Student: The target is a DUF2857 domain-containing protein from Gammaproteobacteria, with this sequence: MATQLTQAGNQLLTELVMEVKSGNLRRCEAFGLTDEEIRLLNNLTIEDLYFLSQSPVSIITCQIHRENLRLLLTRAKEEQRQNIVIERCLTQGASIELLNYYFGLIPSQVSARRRLSGIRIGVGRSQSLNDEQKAELWHRWQQGGEPDLDRDSSLPLMMLCAEKMNISLTTVWNLLQEWSREGLLPVKTEGNAHVK

The starting nanobody is: DVQLVESGGGLVQPGGSLRLSCAASGRTFSTKVMGWFRQAPGKEREFIGAISWKRGSPYYALSEKGRFTISRDNSKNTLYLQMNSLRPEDTAVYYCAARNGVITTTESEYAYWGQGTLVTVSS

Predicted structure:
């Protein structure tokens, strides 16, 4: 434990010495080193650096940036969750266009993910729906709360509709996009417009 | 890489107005949603609203819609937040964020962030 922090301090010291000897004082000044300390660094020999590297005394302290750590961990968890959703979308026949719309994936990324997941080309092509199927999708969409297609909340309902109706996710998405273009779907500009 | 730079923060009196700007540069064609968040001292970051590049309609998270307006200038790749009738509780660091995808209120899904601009509402 203390050896790893001491090694980090030795690495930093070596870098600063090399920078000083090459005439680059920028990091030394940023760390708040005095002109005297910089001169001492400039005069260190390799033997001196070896001696300092054997010292149990740490010349640096570390503090975890707790908010940054929390943000990074949250991002990692969210990336894992997003990958699971993308895999499910692919299994349900999501098109490149759909995945670009929701996740910003480009064709090469979709192709790579399909290969890694064993998903065959052509799965999830748009299907032609009869009027009864369109009416069923319309009903399910209304019952599911008619989430705005510009919102991430629309995708889970689309996935549920595709599953329940045994049709591809792309088929669901294409019909919903068509209805949106025709002005048949409500537009919600406020997620919590019903503020208590 | 997308770079976001906020500007327009500062000190303003209660009841005043302020317009924040967020200039986007780099791979701006890959950003399909841009939005605003804020973080008051000692509080978690809060979603304010976002706008979709495709549809152009802003989406607001809270009742601040009546005081805050989000707009964008596609020719300049710039997002705006117009804040009116400012109150001391609006004091926060305001962040611009962007993502490739649809609008979400979940901050962890935004891939690109500015450094923030401080807005202080005080007499």
């Amino acid at each position: 434990m203390a050896t790893q922090l001491t090694q980090a301090g030795n690495q930093l010291l070596t870098e600063l010495v090399m920078e000083v000897k090459s005439g680059n004082l920028r990091r030394c000044e940023a760390f708040g080193l005095t002109d005297e300390e910089i001169r001492l660094l400039n005069n260190l020999t390799i033997e001196d650096l070896y001696f300092l590297s054997q010292s149990p005394v740490s010349i640096i302290t570390c503090q975890i940036h707790r908010e940054n750590l929390r943000l990074l961990l949250t991002r990692a968890k969210e990336e894992q969750r997003q990958n699971i959703v993308i895999e499910r979308c692919l299994t349900q026949g999501a098109s490149i266009e759909l995945l670009n719309y929701y996740f910003g994936l480009i064709p090469s990324q979709v192709s790579a993910r399909r290969r890694l997941s064993g998903i065959r080309i052509g799965v999830g092509r748009s299907q032609s729906l009869n009027d009864e199927q369109k009416a069923e999708l319309w009903h399910r969409w209304q019952q599911g709360g008619e989430p705005d297609l510009d919102r991430d909340s629309s995708l889970p309902l689309m996935m549920l509709c595709a599953e329940k109706m045994n049709i591809s996710l792309t088929t669901v998405w294409n019909l919903l996009q068509e209805w949106s273009r025709e002005g048949l779907l409500p537009v919600k500009t406020e997620g919590n417009a019903h503020v208590k | 890489d997308v770079q976001l730079v906020e500007s327009g923060g500062g000190l303003v009196q209660p009841g005043g107005s302020l317009r924040l700007s967020c200039a986007a540069s780099g791979r701006t064609f890959s950003t399909k949603v841009m939005g605003w968040f804020r973080q008051a001292p000692g509080k978690e970051r809060e979603f304010i609203g976002a706008i979709s590049w495709k549809r152009g309609s802003p989406y607001y998270a809270l009742s601040e819609k009546g005081r805050f307006t989000i707009s964008r200038d596609n020719s300049k790749n710039t997002l705006y937040l117009q804040m009116n009738s400012l109150r001391p509780e609006d004091t926060a660091v305001y962040y611009c964020a962007a993502r490739n995808g649809v609008i979400t209120t979940t901050e962890s899904e935004y891939a690109y962030w500015g450094q923030g601009t401080l807005v202080t509402v005080s007499s």

Tutor: All the structures and binding effects we discuss are computed predictions rather than measurements.

Student: What happens with G101F in the binder's CDR3?

Tutor: It is predicted to destabilize the complex severely compared with the start. The glycine lies lightly against target residues Y101 through G104, and with phenylalanine there the binder cannot be placed reliably. The backbone probably runs too close to the target to leave room for a ring, so glycine stays.

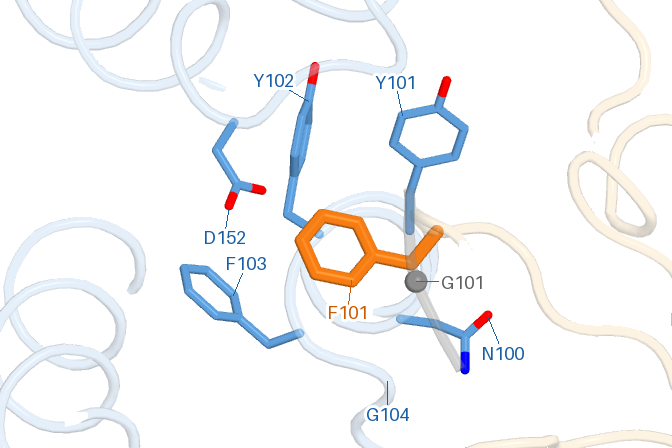
G101F is shown beside target N100 through G104 and D152, with the old residue gray, the new one orange and the target's residues blue. Dashes in these pictures mark polar contacts in a single prediction; the discussion ignores those that don't recur across predictions.

Student: What about R55S in CDR2 together with E109Y in CDR3?

Tutor: The pair is predicted to improve binding and becomes the best design so far. Binder R55 forms a salt bridge with target D150 and hydrogen bonds with Y101, Q177 and S180, whereas serine simply hydrogen-bonds to D150. Binder E109 pairs with target R81 but sits near the acidic E78 and D152. Tyrosine instead rests against target E78 and Q82 and bonds to the E78 backbone, while binder S108 also gains a bond to E78. Relief of charge repulsion may help, but neither replacement can be credited alone.

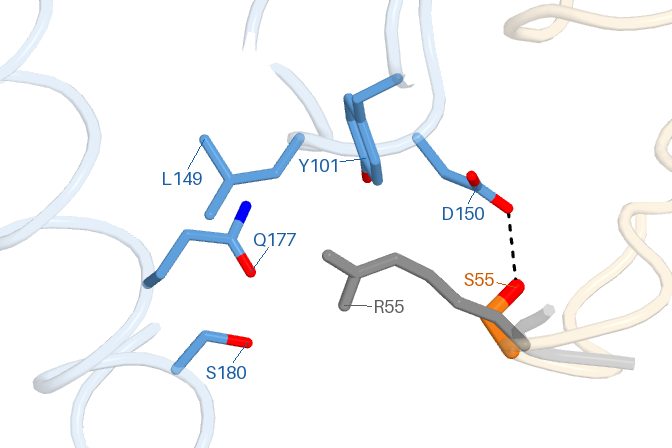
R55S is shown with target Y101, D150, Q177 and S180.

Student: Building on that pair, how does S108R in CDR3 fare?

Tutor: The calculation disfavors it, so serine stays. S108 touches target R75 and hydrogen-bonds to E78, both in a helix. Arginine forms a salt bridge with target E79 instead, and the binder shifts. New contacts appear, but hydrogen bonds to target D150 and G104 are among those lost. Accommodating the long side chain seems to cost more than it returns.

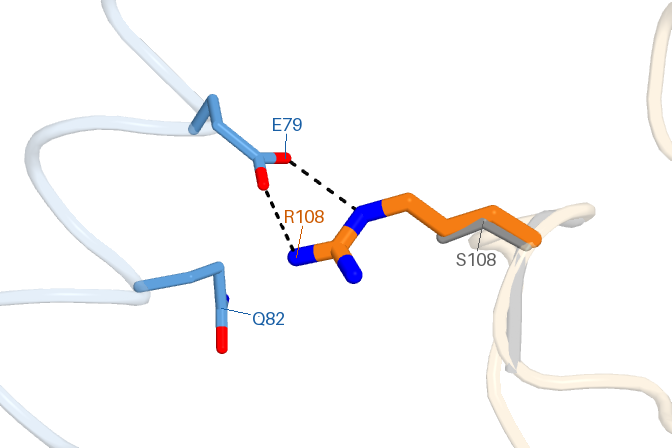
S108R is shown near target E79 and Q82, with the old binder laid onto the new pose.

Student: And K32Y in CDR1 with V102W in CDR3?

Tutor: This variant is predicted to be highly deleterious and is dropped. Binder K32 hydrogen-bonds to target N100, and V102 nestles among target Y101, Y102 and D150 through D152. No dependable arrangement emerges with the two aromatics. Tryptophan may overfill the valine's space, though the tyrosine could also be responsible.

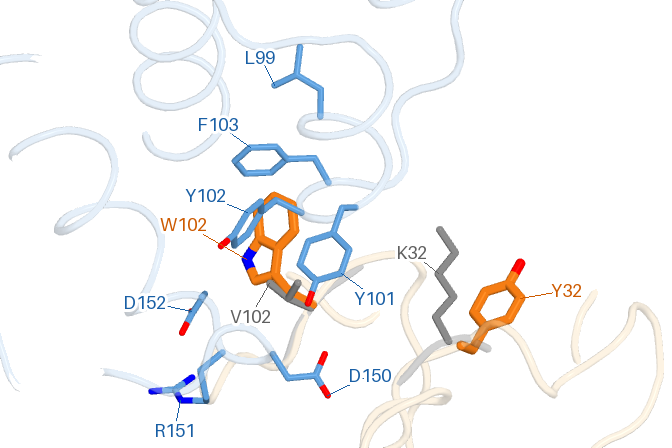
V102W and K32Y are laid onto the earlier design's pose, with target Y101, Y102 and D150 through D152.

Student: What does P58T in CDR2 do?

Tutor: It is predicted to stabilize the complex and is carried forward. Proline makes no lasting target contact, and threonine only grazes target T189, N192 and H194. Elsewhere, binder S57 gains a hydrogen bond to target D150, and binder V102 a backbone bond to target Y101. Removing proline's constraint on the backbone may let the loops settle better.

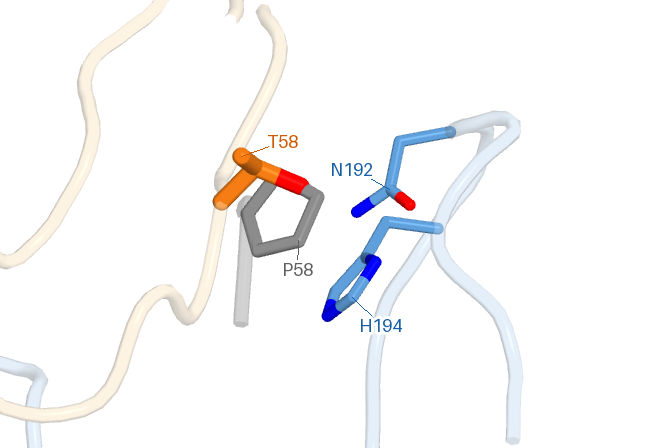
P58T is shown with target N192 and H194.

Student: How about S108D on that design?

Tutor: It is predicted to impair binding greatly and is not kept. Serine lies against target R75 and hydrogen-bonds to E78, while the aspartate variant has no trustworthy placement. Repulsion from E78 is a plausible cause.

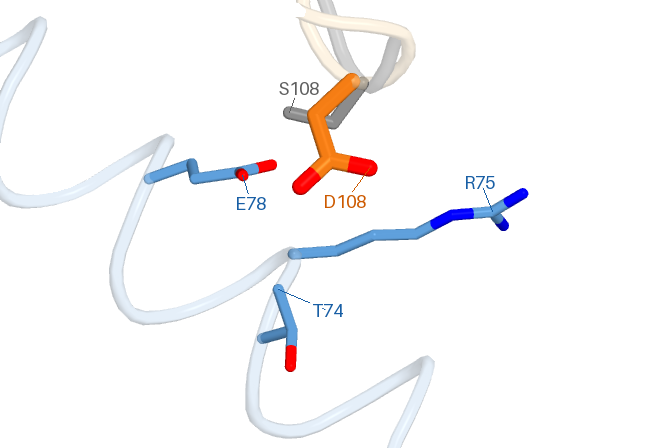
S108D is laid onto the earlier design's pose beside target T74, R75 and E78.

Student: What comes of K54R in CDR2?

Tutor: The calculation favors it, making this the best design so far. In the preceding design the lysine has no persistent partner, whereas arginine lies against target Y101, perhaps because its flat guanidinium group suits an aromatic ring. Binder S52 gains a hydrogen bond to target D150, and S57 switches from D150 to D148, although binder K32 loses its bonds to target N100.

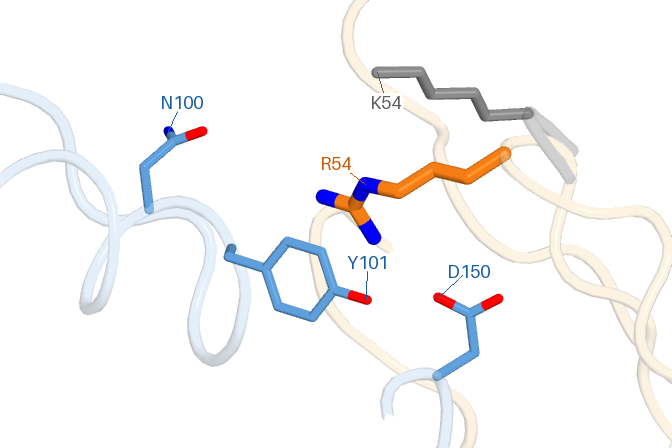
K54R is shown with target N100, Y101 and D150.

Student: And histidine at that position, R54H?

Tutor: That is predicted to be deleterious, so arginine stays. Histidine does not maintain the contact with target Y101, and the neighboring bonds revert: binder K32 regains target N100, S57 returns to target D150, and S52 loses its bond there. The shorter side chain may lack the reach.

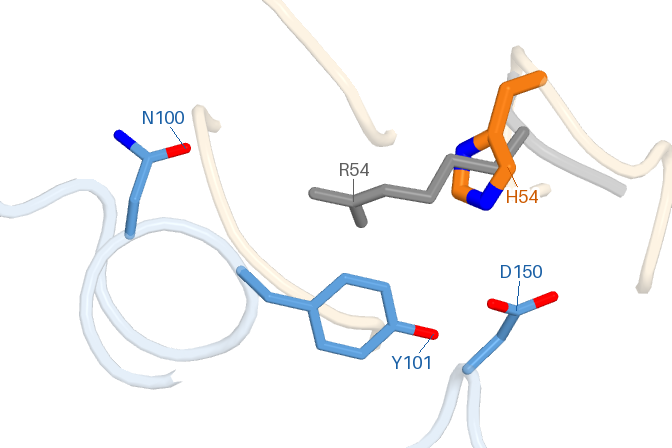
R54H is shown with target N100, Y101 and D150.

Student: With R54 in place, what does S108D do?

Tutor: It is strongly disfavored by the calculation here too, and serine is retained. This time the model places the aspartate against target E78, turning a hydrogen bond into a close meeting of negative charges, which supports the repulsion argument. Binder T106 also loses contact with E78, and S52 loses its bond to target D150.

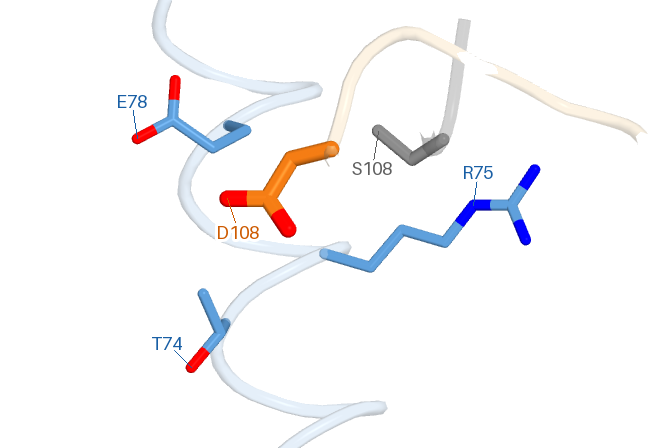
S108D is shown with target T74, R75 and E78.

Student: What about Y109F in CDR3?

Tutor: It is predicted to be roughly neutral, and the best design so far keeps tyrosine. Phenylalanine still rests on target E78 and Q82 but cannot hydrogen-bond to the E78 backbone. A salt bridge from framework E44 of the binder to target R70 also disappears. The ring appears to matter more than its hydroxyl.

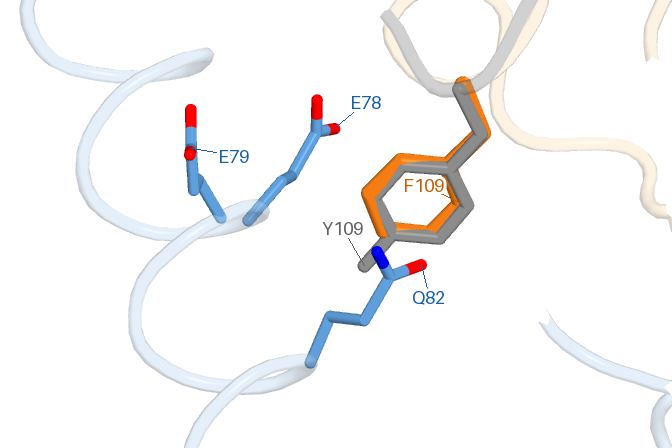
Y109F is shown with target E78, E79 and Q82.

Student: How does R54V fare alongside I103W in CDR3?

Tutor: Together they are predicted to destabilize the complex greatly, and neither is kept. Binder I103 lies against target R151 while its backbone pairs with those of D150 and D152, and R54 contacts target Y101. The variant's binding geometry is uncertain. Tryptophan might disrupt the backbone pairing and valine might fall short of Y101, but their effects cannot be separated.

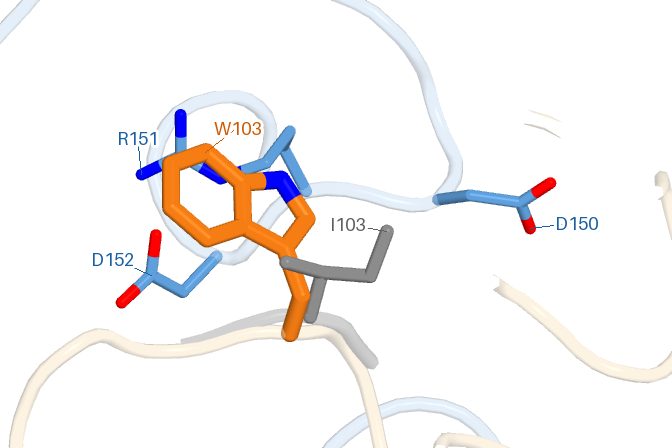
I103W is laid onto the earlier design's pose beside target D150, R151 and D152.

Student: And I103L on its own?

Tutor: It is predicted to impair binding severely, so isoleucine stays. Leucine still touches target R151 and keeps the backbone bond to D152, but loses the one to D150. The binder shifts, gaining bonds to target N100 and Y101 while its S52 leaves D150 and its E44 leaves R70. Since the two side chains are the same size, shape is the likely issue: isoleucine branches next to the backbone, which favors the extended conformation used in such pairing.

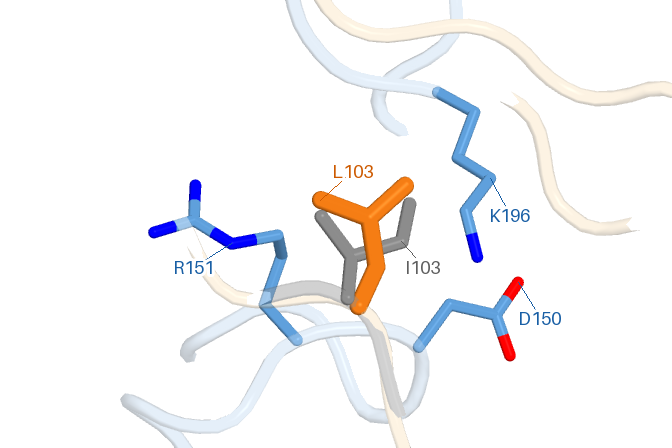
I103L is shown with target D150, R151 and K196.

Student: What happens with S52I in CDR2 plus E107R in CDR3?

Tutor: The calculation strongly disfavors the pair, and it is set aside. Isoleucine touches target D150 and R151 but cannot supply serine's hydrogen bond to D150. Binder E107 forms a salt bridge with target R75, whereas arginine finds no stable partner. The binder moves, and its R54 leaves target Y101 for S180 and V187. Both the charge reversal and the greasy side chain beside an acid could contribute.

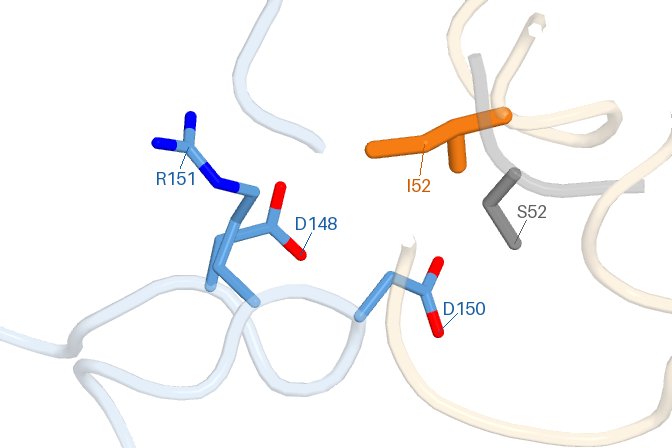
S52I is shown with target D148, D150 and R151.

Student: What about S55N with Y109H?

Tutor: This variant is predicted to impair binding and is not adopted. Asparagine preserves serine's hydrogen bond to target D150, and binder R54 gains a salt bridge there. Histidine touches and hydrogen-bonds to target Q82 but gives up tyrosine's contacts with E78. That loss may explain the result, though asparagine's share is unknown.

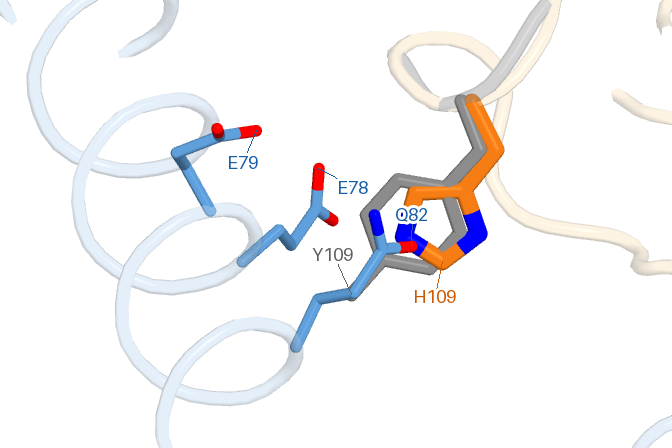
Y109H is shown with target E78, E79 and Q82.

Student: And Y59G in CDR2 with I103V?

Tutor: They are predicted to be highly deleterious, so both original residues stay. Binder Y59 lies against target R151 and E190, and I103 also touches R151. With both trimmed, the model cannot settle on a reliable complex. Lost packing around R151 is a reasonable guess, without singling out either replacement.

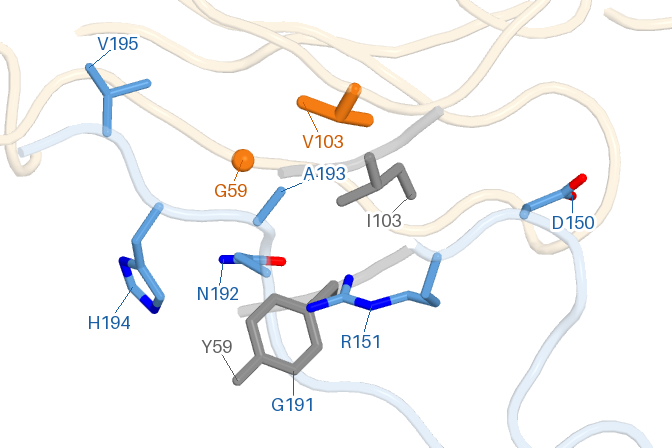
I103V and Y59G are shown with target D150, R151 and G191 through V195.

Student: How do T104H and S108K in CDR3 fare?

Tutor: They are predicted to destabilize the complex severely and are not kept. Binder T104 hydrogen-bonds to target D152, and S108 to target E78. The variant cannot be positioned with confidence. Both sites may need small hydroxyl side chains, although position 104 is never changed alone.

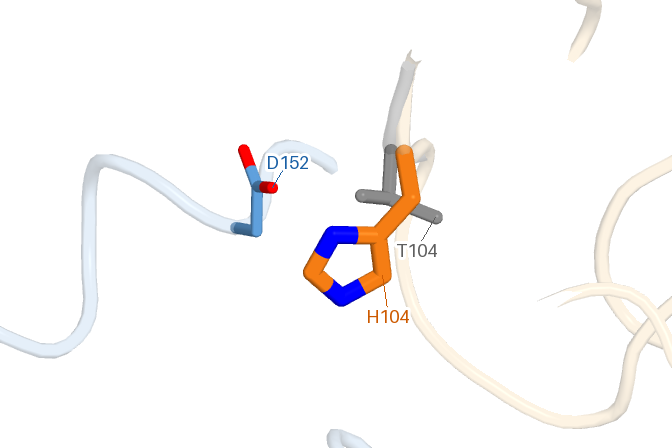
T104H is laid onto the earlier design's pose beside target D152.

Student: Which design comes out best overall?

Tutor: The one carrying K54R, R55S, P58T and E109Y. The calculation favors it far above the start, and its interface is modelled with confidence. Its sequence is: DVQLVESGGGLVQPGGSLRLSCAASGRTFSTKVMGWFRQAPGKEREFIGAISWRSGSTYYALSEKGRFTISRDNSKNTLYLQMNSLRPEDTAVYYCAARNGVITTTESYYAYWGQGTLVTVSS

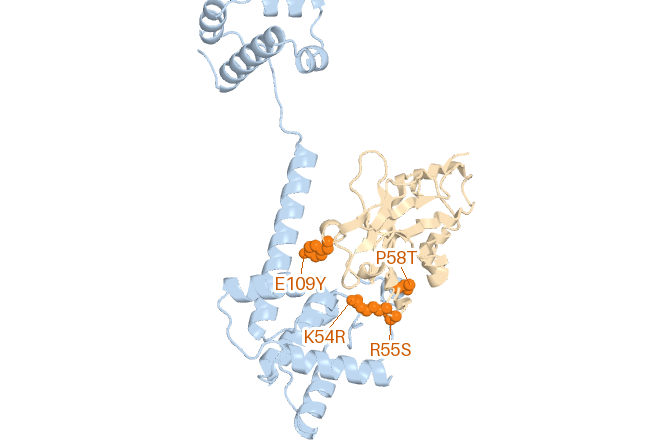
The whole final complex is shown with the target pale blue, the binder pale orange and the side chains that differ from the start as orange spheres.

Student: What does this target want from a binder?

Tutor: The predictions favor a CDR3 that fits closely against target Y101 through G104 and the D150 through D152 loop. That means glycine at binder position 101 and isoleucine at 103, where even leucine is disfavored. Binder V102 and T104 complete this patch and Y59 adds packing on target R151, though the evidence for those comes from paired replacements.

In CDR2, the favored design presents serines at 52, 55 and 57 to target D148 and D150, places arginine at 54 against target Y101, and has threonine rather than proline at 58. Along the target helix bearing R75, E78 and Q82, it offers an acid at binder position 107, a small hydrogen-bonding serine at 108, and tyrosine or phenylalanine at 109.

The predictions argue against acids beside target E78, extra bulk in the closely fitted part of CDR3, and new salt bridges that come at the expense of the existing fit.